# Nanobody mutations at an acylphosphatase surface

An arginine projects from a helix of the target, an acylphosphatase from Micrococcales, and meets both the framework and the CDR3 loop of the starting nanobody. All structures and binding effects here are computed, not measured.

Target: MTGDGPRDRRDEGALRALVHGHVQGVGFRWATRRRAGALGLECDAQNLPDGTVLVTARGPVDTVAELLAWLRGGSTPGHVTRVDVDEV

Starting nanobody: EVQLVESGGGLVQPGGSLTLSCAASGFTYRIIYTAWYRQAPGKKRELVAGITSGGEIEYMDSVKGRFTISRDNAKNSVYLQMNSLRAEDTAVYYCATVFASRDSSGTLVLYELWGQGTLVTVSS

Predicted complex (target, then binder):
């Protein structure tokens, strides 16, 4: 489906995800921000001392979920082994 | 309350088939993505297959052509049809669902729920 349809803008979403694997020093944060920017999302990606990357994002909820799917199975730099989403 | 219930695991011969099911109950939230993961003894948990609310599907390379993920929205269920099973497919299979819930400010926050797991054993 390539066309645009009406979208409920009340559905602002937020993601807080910890990305595990070989993800530091491989361009992962840059690629994540670039992907998020292409999706129109606000995004931050931060290396943590334990070797993970903390990714936070805000924007339309379905689009935020697209970023999460990309983190899990997309063409990311490095090697993602697990993505943990925070409990609410 | 929200629950995921997996079923369909068991013992099967090499080359055989199984259907796993993941039934969601108690959801008043928007389901975004459901996936099957597996973990064999001594190995890391790995993504097997996933399906988005919009119907986009992913598979790990080693199961492409043998496994099929599908969704029945009327039953709030996701299925994994596993054909041509091999010893290497032996693992505990977990269903996980990403869904959105409103926080106190009204923002839809994504979080995950995991099932308890169902054992698949492929052995002669």
């Amino acid at each position: 489906m390539t066309g645009d349809g009406p979208r409920d803008r009340r559905d602002e979403g937020a993601l807080r995800a910890l990305v595990h694997g070989h993800v530091q020093g491989v361009g992962f944060r840059w690629a994540t921000r670039r992907r998020a920017g292409a999706l129109g999302l606000e995004c931050d990606a931060q290396n943590l001392p334990d070797g993970t990357v903390l990714v936070t994002a805000r924007g339309p909820v379905d689009t935020v979920a697209e970023l999460l799917a990309w983190l899990r199975g997309g063409s990311t730099p490095g090697h993602v082994t697990r993505v943990d989403v925070d409990e609410v | 309350e929200v629950q995921l219930v997996e079923s369909g695991g068991g013992l099967v011969q090499p080359g055989g088939s199984l259907t796993l099911s993941c039934a969601a109950s108690g959801f008043t939230y928007r389901i975004i993505y459901t996936a099957w993961y597996r973990q064999a003894p001594g190995k890391k948990r790995e993504l097997v297959a996933g399906i988005t609310s919009g119907g986009e599907i992913e598979y790990m390379d080693s199961v492409k052509g043998r496994f099929t993920i599908s969704r029945d929205n009327a039953k709030n269920s996701v299925y994994l049809q596993m054909n041509s099973l091999r010893a290497e497919d032996t693992a505990v299979y977990y269903c996980a669902t990403v869904f959105a819930s409103r926080d106190s400010s009204g923002t839809l926050v994504l979080y995950e729920l995991w099932g308890q797991g169902t054992l698949v054993t492929v052995s002669s």

Numbering is sequential along each chain. Each mutant is made from, and compared with, the working design, meaning the best nanobody so far.

## T107I

Problem: T107 in CDR3 rests on target G13 and hydrogen-bonds to target R58. What does isoleucine do here?

Solution: The mutant is predicted to bind better and becomes the working design. I107 lies against target E12, G13 and R58, so broader packing may repay the lost hydrogen bond.

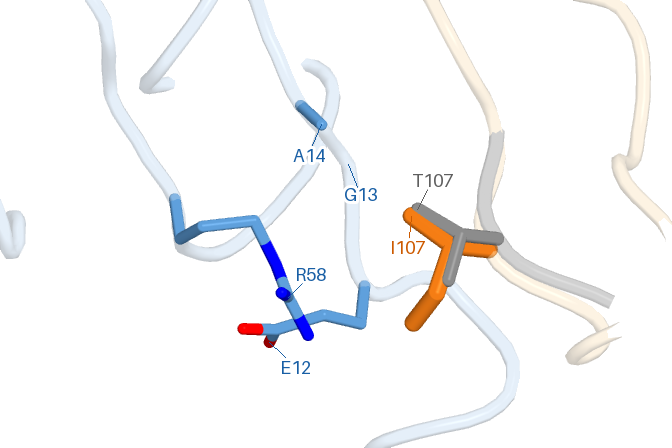
T107I, with the old side chain gray, the new one orange, and target E12, G13, A14 and R58 blue. The close-ups each come from a single predicted structure, whose polar contacts are dashed; the discussion ignores those that don't recur across predictions.

## L110D

Problem: L110 in CDR3 pairs its backbone with target A14 and nestles against target L15, V64 and A65. How does aspartate compare?

Solution: A far weaker binder is expected, so leucine stays. No reliable bound arrangement emerges, probably because burying a charge in this nonpolar patch is costly.

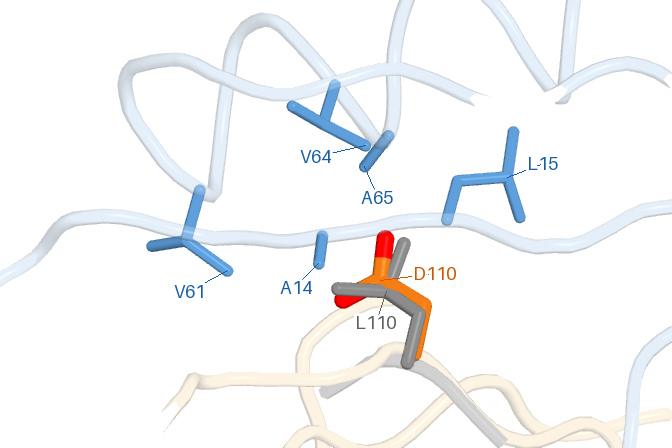
L110D laid onto the earlier pose, near target L15, V64 and A65.

## A100R, I107Y and L108M

Problem: In CDR3, A100 grazes target V61, I107 contacts target E12, G13 and R58, and L108 touches target D11 and V61. What if they become arginine, tyrosine and methionine?

Solution: This mutant is predicted to bind far worse and is dropped. Its placement is uncertain, and no single mutation can be blamed.

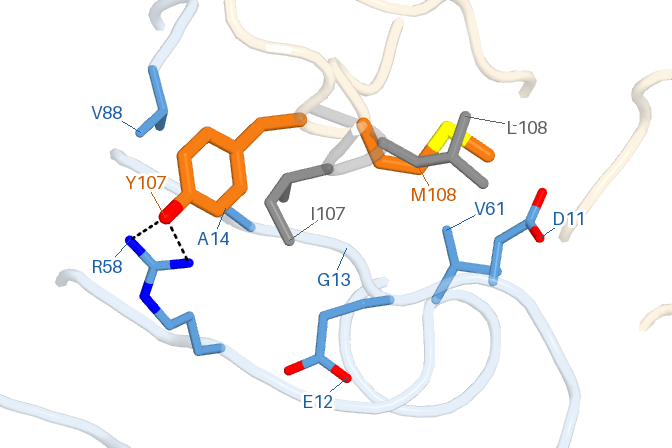
L108M and I107Y near target D11, E12, R58 and V61.

## A100E

Problem: What happens if A100, which only brushes target V61, becomes glutamate?

Solution: Predicted binding is far worse, and alanine remains. The complex cannot be modelled with confidence; the position may not accommodate a long, charged side chain.

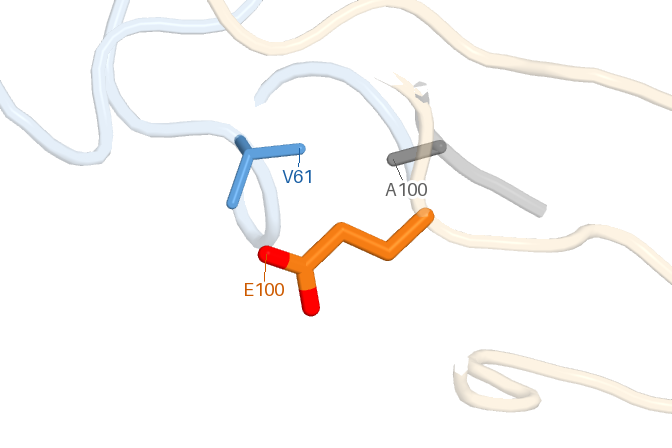
A100E laid onto the earlier pose, beside target V61.

## I32Y

Problem: In the working design, CDR1's I32 lightly touches target V61, D62 and A65. How does tyrosine fare?

Solution: The mutant is expected to be a far stronger binder and is carried forward. Y32 presses against all three and hydrogen-bonds to target D62, suggesting that its ring fills spare room. Binder Y29 also reaches target V61, while binder R30 loses its salt bridge to target D11.

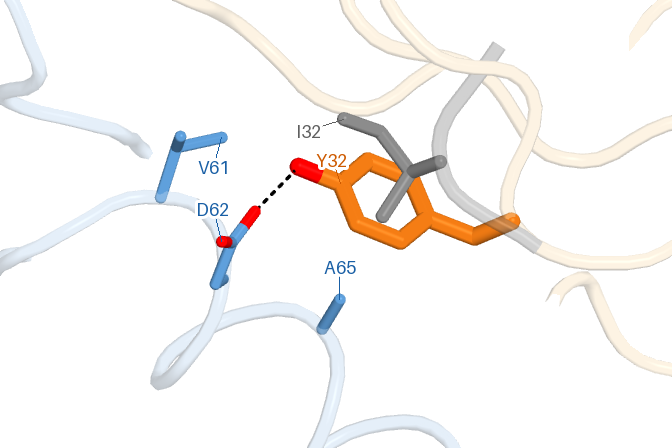
I32Y with target V61, D62 and A65.

## Y33E, L110F and Y111K

Problem: Y33 in CDR1 has no steady partner, L110 occupies the nonpolar patch, and Y111 leans on target D86 and V88. What do glutamate, phenylalanine and lysine bring?

Solution: The combination is predicted to bind far worse and is set aside. E33 forms a salt bridge with target R72 and F110 adds target V61, but K111 only skims the target. Lost tyrosine packing may matter, though the contacts do not single out a cause.

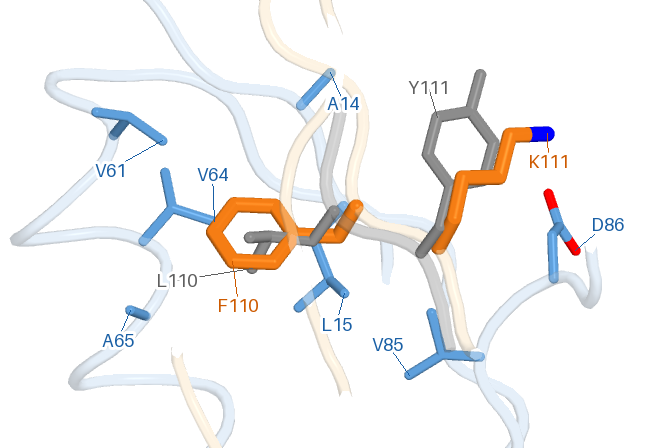
L110F and Y111K near target L15, V61, V64 and D86.

## G54R

Problem: G54 in CDR2 makes no lasting target contact. Does arginine change anything?

Solution: Predicted binding is about the same, so the working design stands. R54 forms a salt bridge with target E66, perhaps gaining only what it costs to shed water.

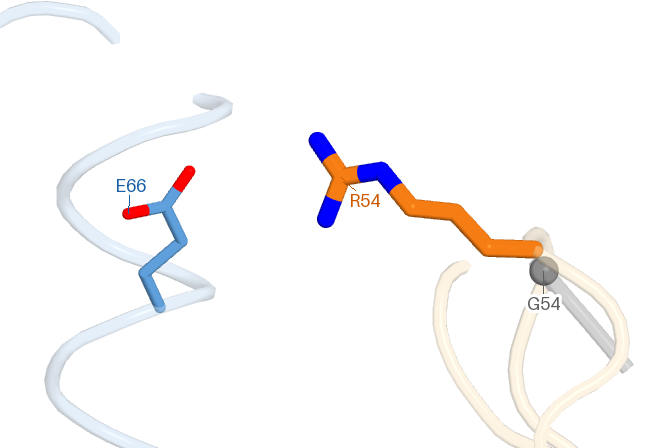
G54R with target E66.

## L108W

Problem: L108 sits against target D11 and V61, with backbone hydrogen bonds to target E12 and A14. What about tryptophan?

Solution: The mutant is expected to be a weaker binder and is not kept. W108 retains those contacts and bonds to target R10's backbone, but binder R102 loses its own bond there and binder Y29 leaves target V61. The large ring may disturb its neighbours.

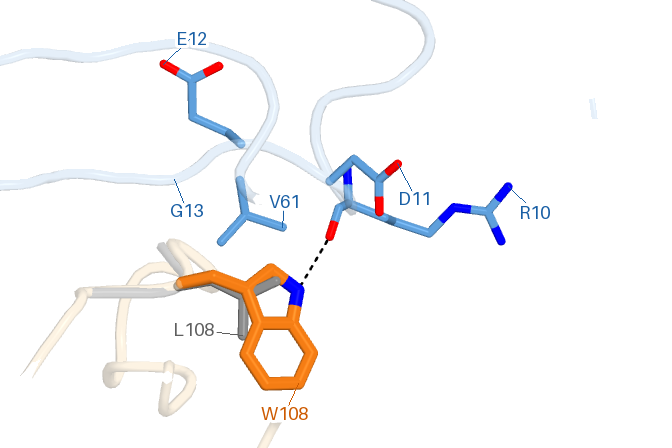
L108W with target R10, D11, E12 and V61.

## G54R, E56T and S101K

Problem: G54 and E56 in CDR2 and S101 in CDR3 all lack steady target contacts. What follows from arginine, threonine and lysine?

Solution: Predicted to bind better, this mutant becomes the working design. R54 lies along target D62, T63 and E66, hydrogen-bonding to T63; T56 bonds to target E66; and K101 grazes target V88. Binder Y33 and Y37 engage target R72, while Y32 gives up its hydrogen bond and its contact with target A65. The benefit may come from a resettled fit along the helix, with no one mutation clearly responsible.

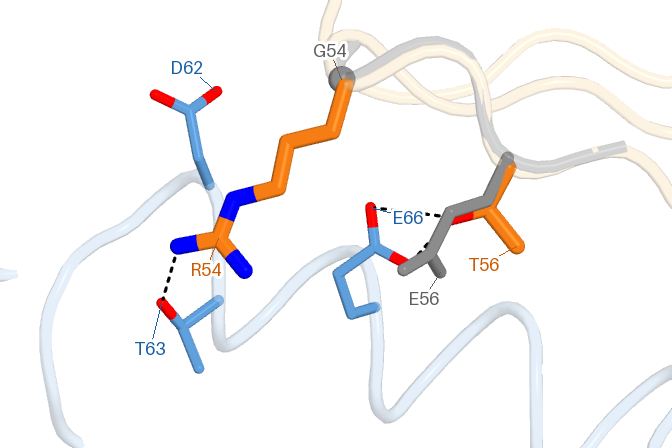
G54R and E56T by target D62, T63 and E66, with the old binder laid onto the new pose.

## R54N

Problem: R54 now spans target D62, T63 and E66. How does the shorter asparagine compare?

Solution: The two are expected to bind similarly, and arginine stays. N54 touches and hydrogen-bonds to target E66, so a positive charge seems unnecessary here.

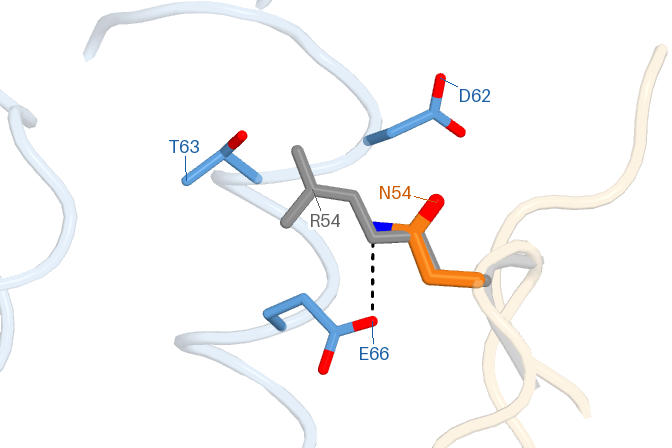
R54N with target D62, T63 and E66.

## L108F

Problem: What if phenylalanine takes L108's place against target D11 and V61?

Solution: It is predicted to bind worse, so leucine is retained. F108 keeps the same partners and backbone bonds, leaving the decline unexplained by contacts.

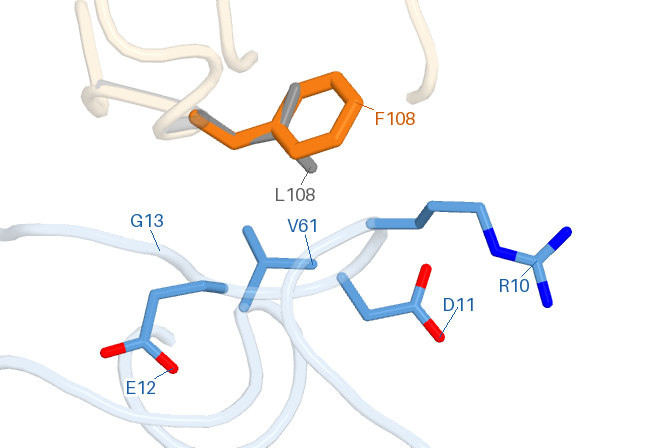
L108F with target D11, E12 and V61.

## I107T

Problem: I107 covers target E12, G13 and R58. What does returning to threonine do?

Solution: Expected binding hardly changes, and isoleucine stays. T107 regains the hydrogen bond to target R58 and now touches both E12 and G13, which may be why isoleucine's earlier advantage fades.

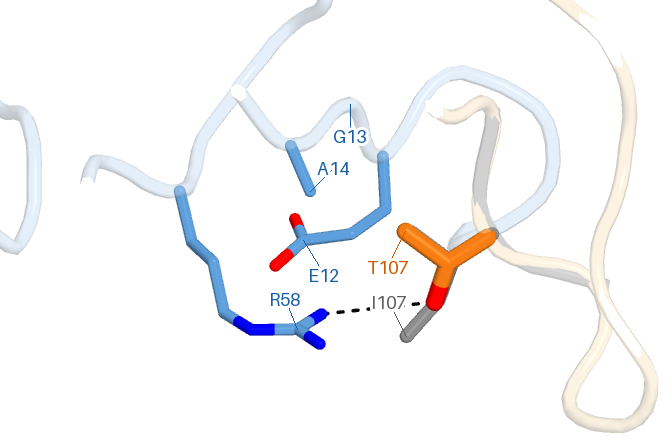
I107T with target E12, G13 and R58.

## R30A

Problem: R30 in CDR1 forms a salt bridge with target D62. What is the effect of alanine?

Solution: The mutant is predicted to bind about as well, leaving the working design unchanged. The bridge disappears, as does binder S53's hydrogen bond to target D62, suggesting that neither contributes much.

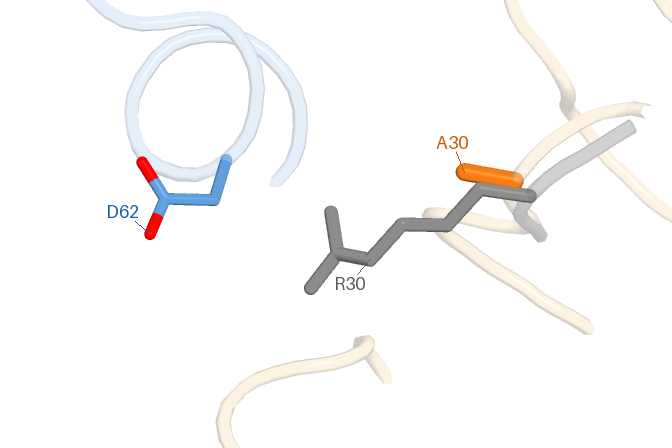
R30A with target D62.

## E58N, L110F and Y111K

Problem: E58 in CDR2 bonds to target G73's backbone, L110 contacts target L15 and V64, and Y111 meets target D86 and V88. How do asparagine, phenylalanine and lysine fare?

Solution: A comparable binder is expected, and none is adopted. N58 touches target G73 without the bond, F110 adds target V61 and A65, and K111 forms a salt bridge with target D86. This casts suspicion on Y33E in the earlier combination, although the working design has also changed.

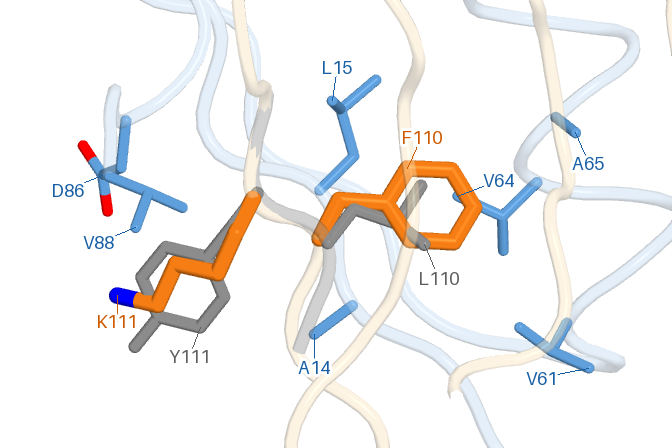
L110F and Y111K near target L15, V64, D86 and V88.

## R54E, L108F and E112Q

Problem: R54 contacts target D62, T63 and E66, L108 meets target D11 and V61, and CDR3's E112 forms a salt bridge with target R72. What results from glutamate, phenylalanine and glutamine?

Solution: The mutant is predicted to bind worse and is discarded. E54 loses contact with the acidic helix, Q112 lacks the bridge, and F108 keeps leucine's partners. Since L108F is unfavorable alone, the cost of the charge changes is unclear.

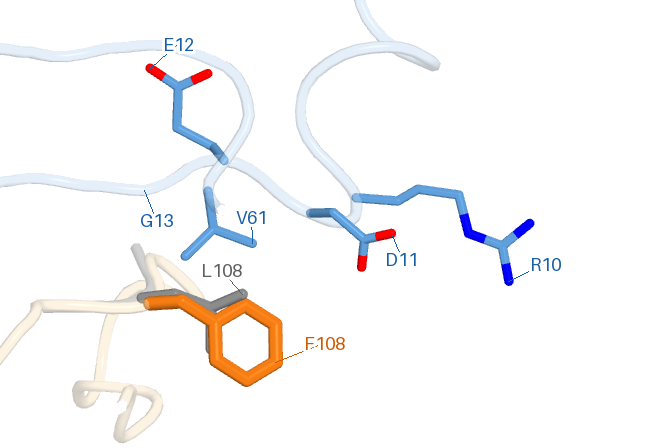
L108F near target R10, D11 and V61.

## L108I

Problem: L108 touches target D11 and V61 and pairs with the backbone of target E12 and A14. How does its isomer isoleucine behave?

Solution: A weaker binder is expected, so leucine remains. I108 shifts onto target E12 and G13, which binder I107 no longer contacts, and keeps only the backbone bond to target A14. Branching nearer the backbone probably distorts this pairing.

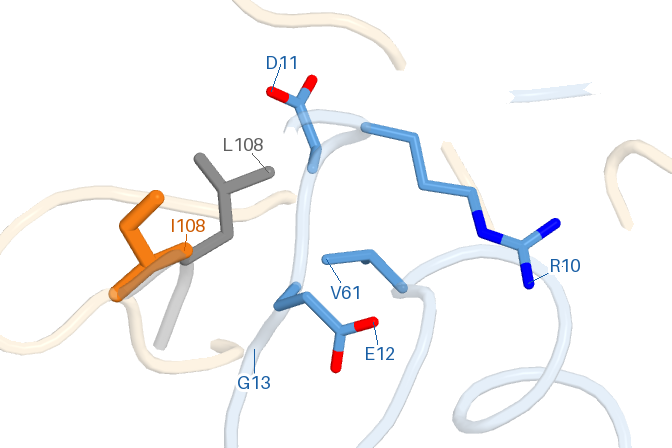
L108I with target D11, E12, G13 and V61.

## T107I, I32Y, G54R, E56T and S101K together

The best design carries these five mutations and is predicted to bind far better than the start, with a confidently modelled interface.

Final nanobody: EVQLVESGGGLVQPGGSLTLSCAASGFTYRIYYTAWYRQAPGKKRELVAGITSRGTIEYMDSVKGRFTISRDNAKNSVYLQMNSLRAEDTAVYYCATVFAKRDSSGILVLYELWGQGTLVTVSS

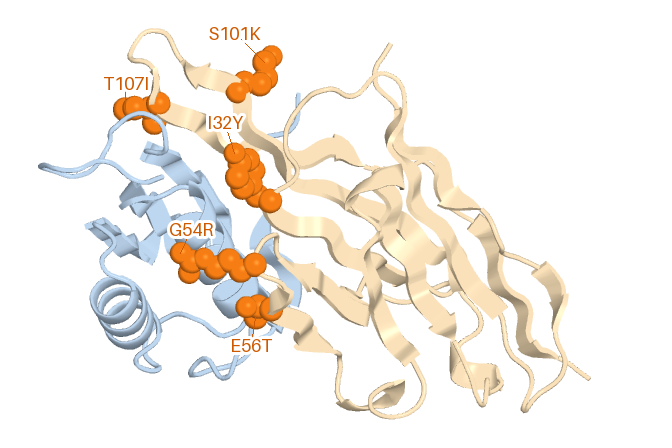
The final complex, with the target pale blue, the binder pale orange and the changed side chains as orange spheres.

## What does this target want?

The predictions favor a CDR3 whose backbone pairs with target E12 and A14. Binder position 108 prefers leucine over aromatic rings or isoleucine, and 110 needs a hydrophobic side chain for target L15 and V64. Along the target helix, they favor tyrosine at binder position 32, against target V61 and D62, and polar groups at 54 and 56 near target E66. Binder Y33, Y37 and E112 surround target R72, though their separate contributions are untested.

Binder positions 30, 54 and 107 allow some variation. The clearest things to avoid are aspartate at 110 and glutamate in place of the small alanine at 100.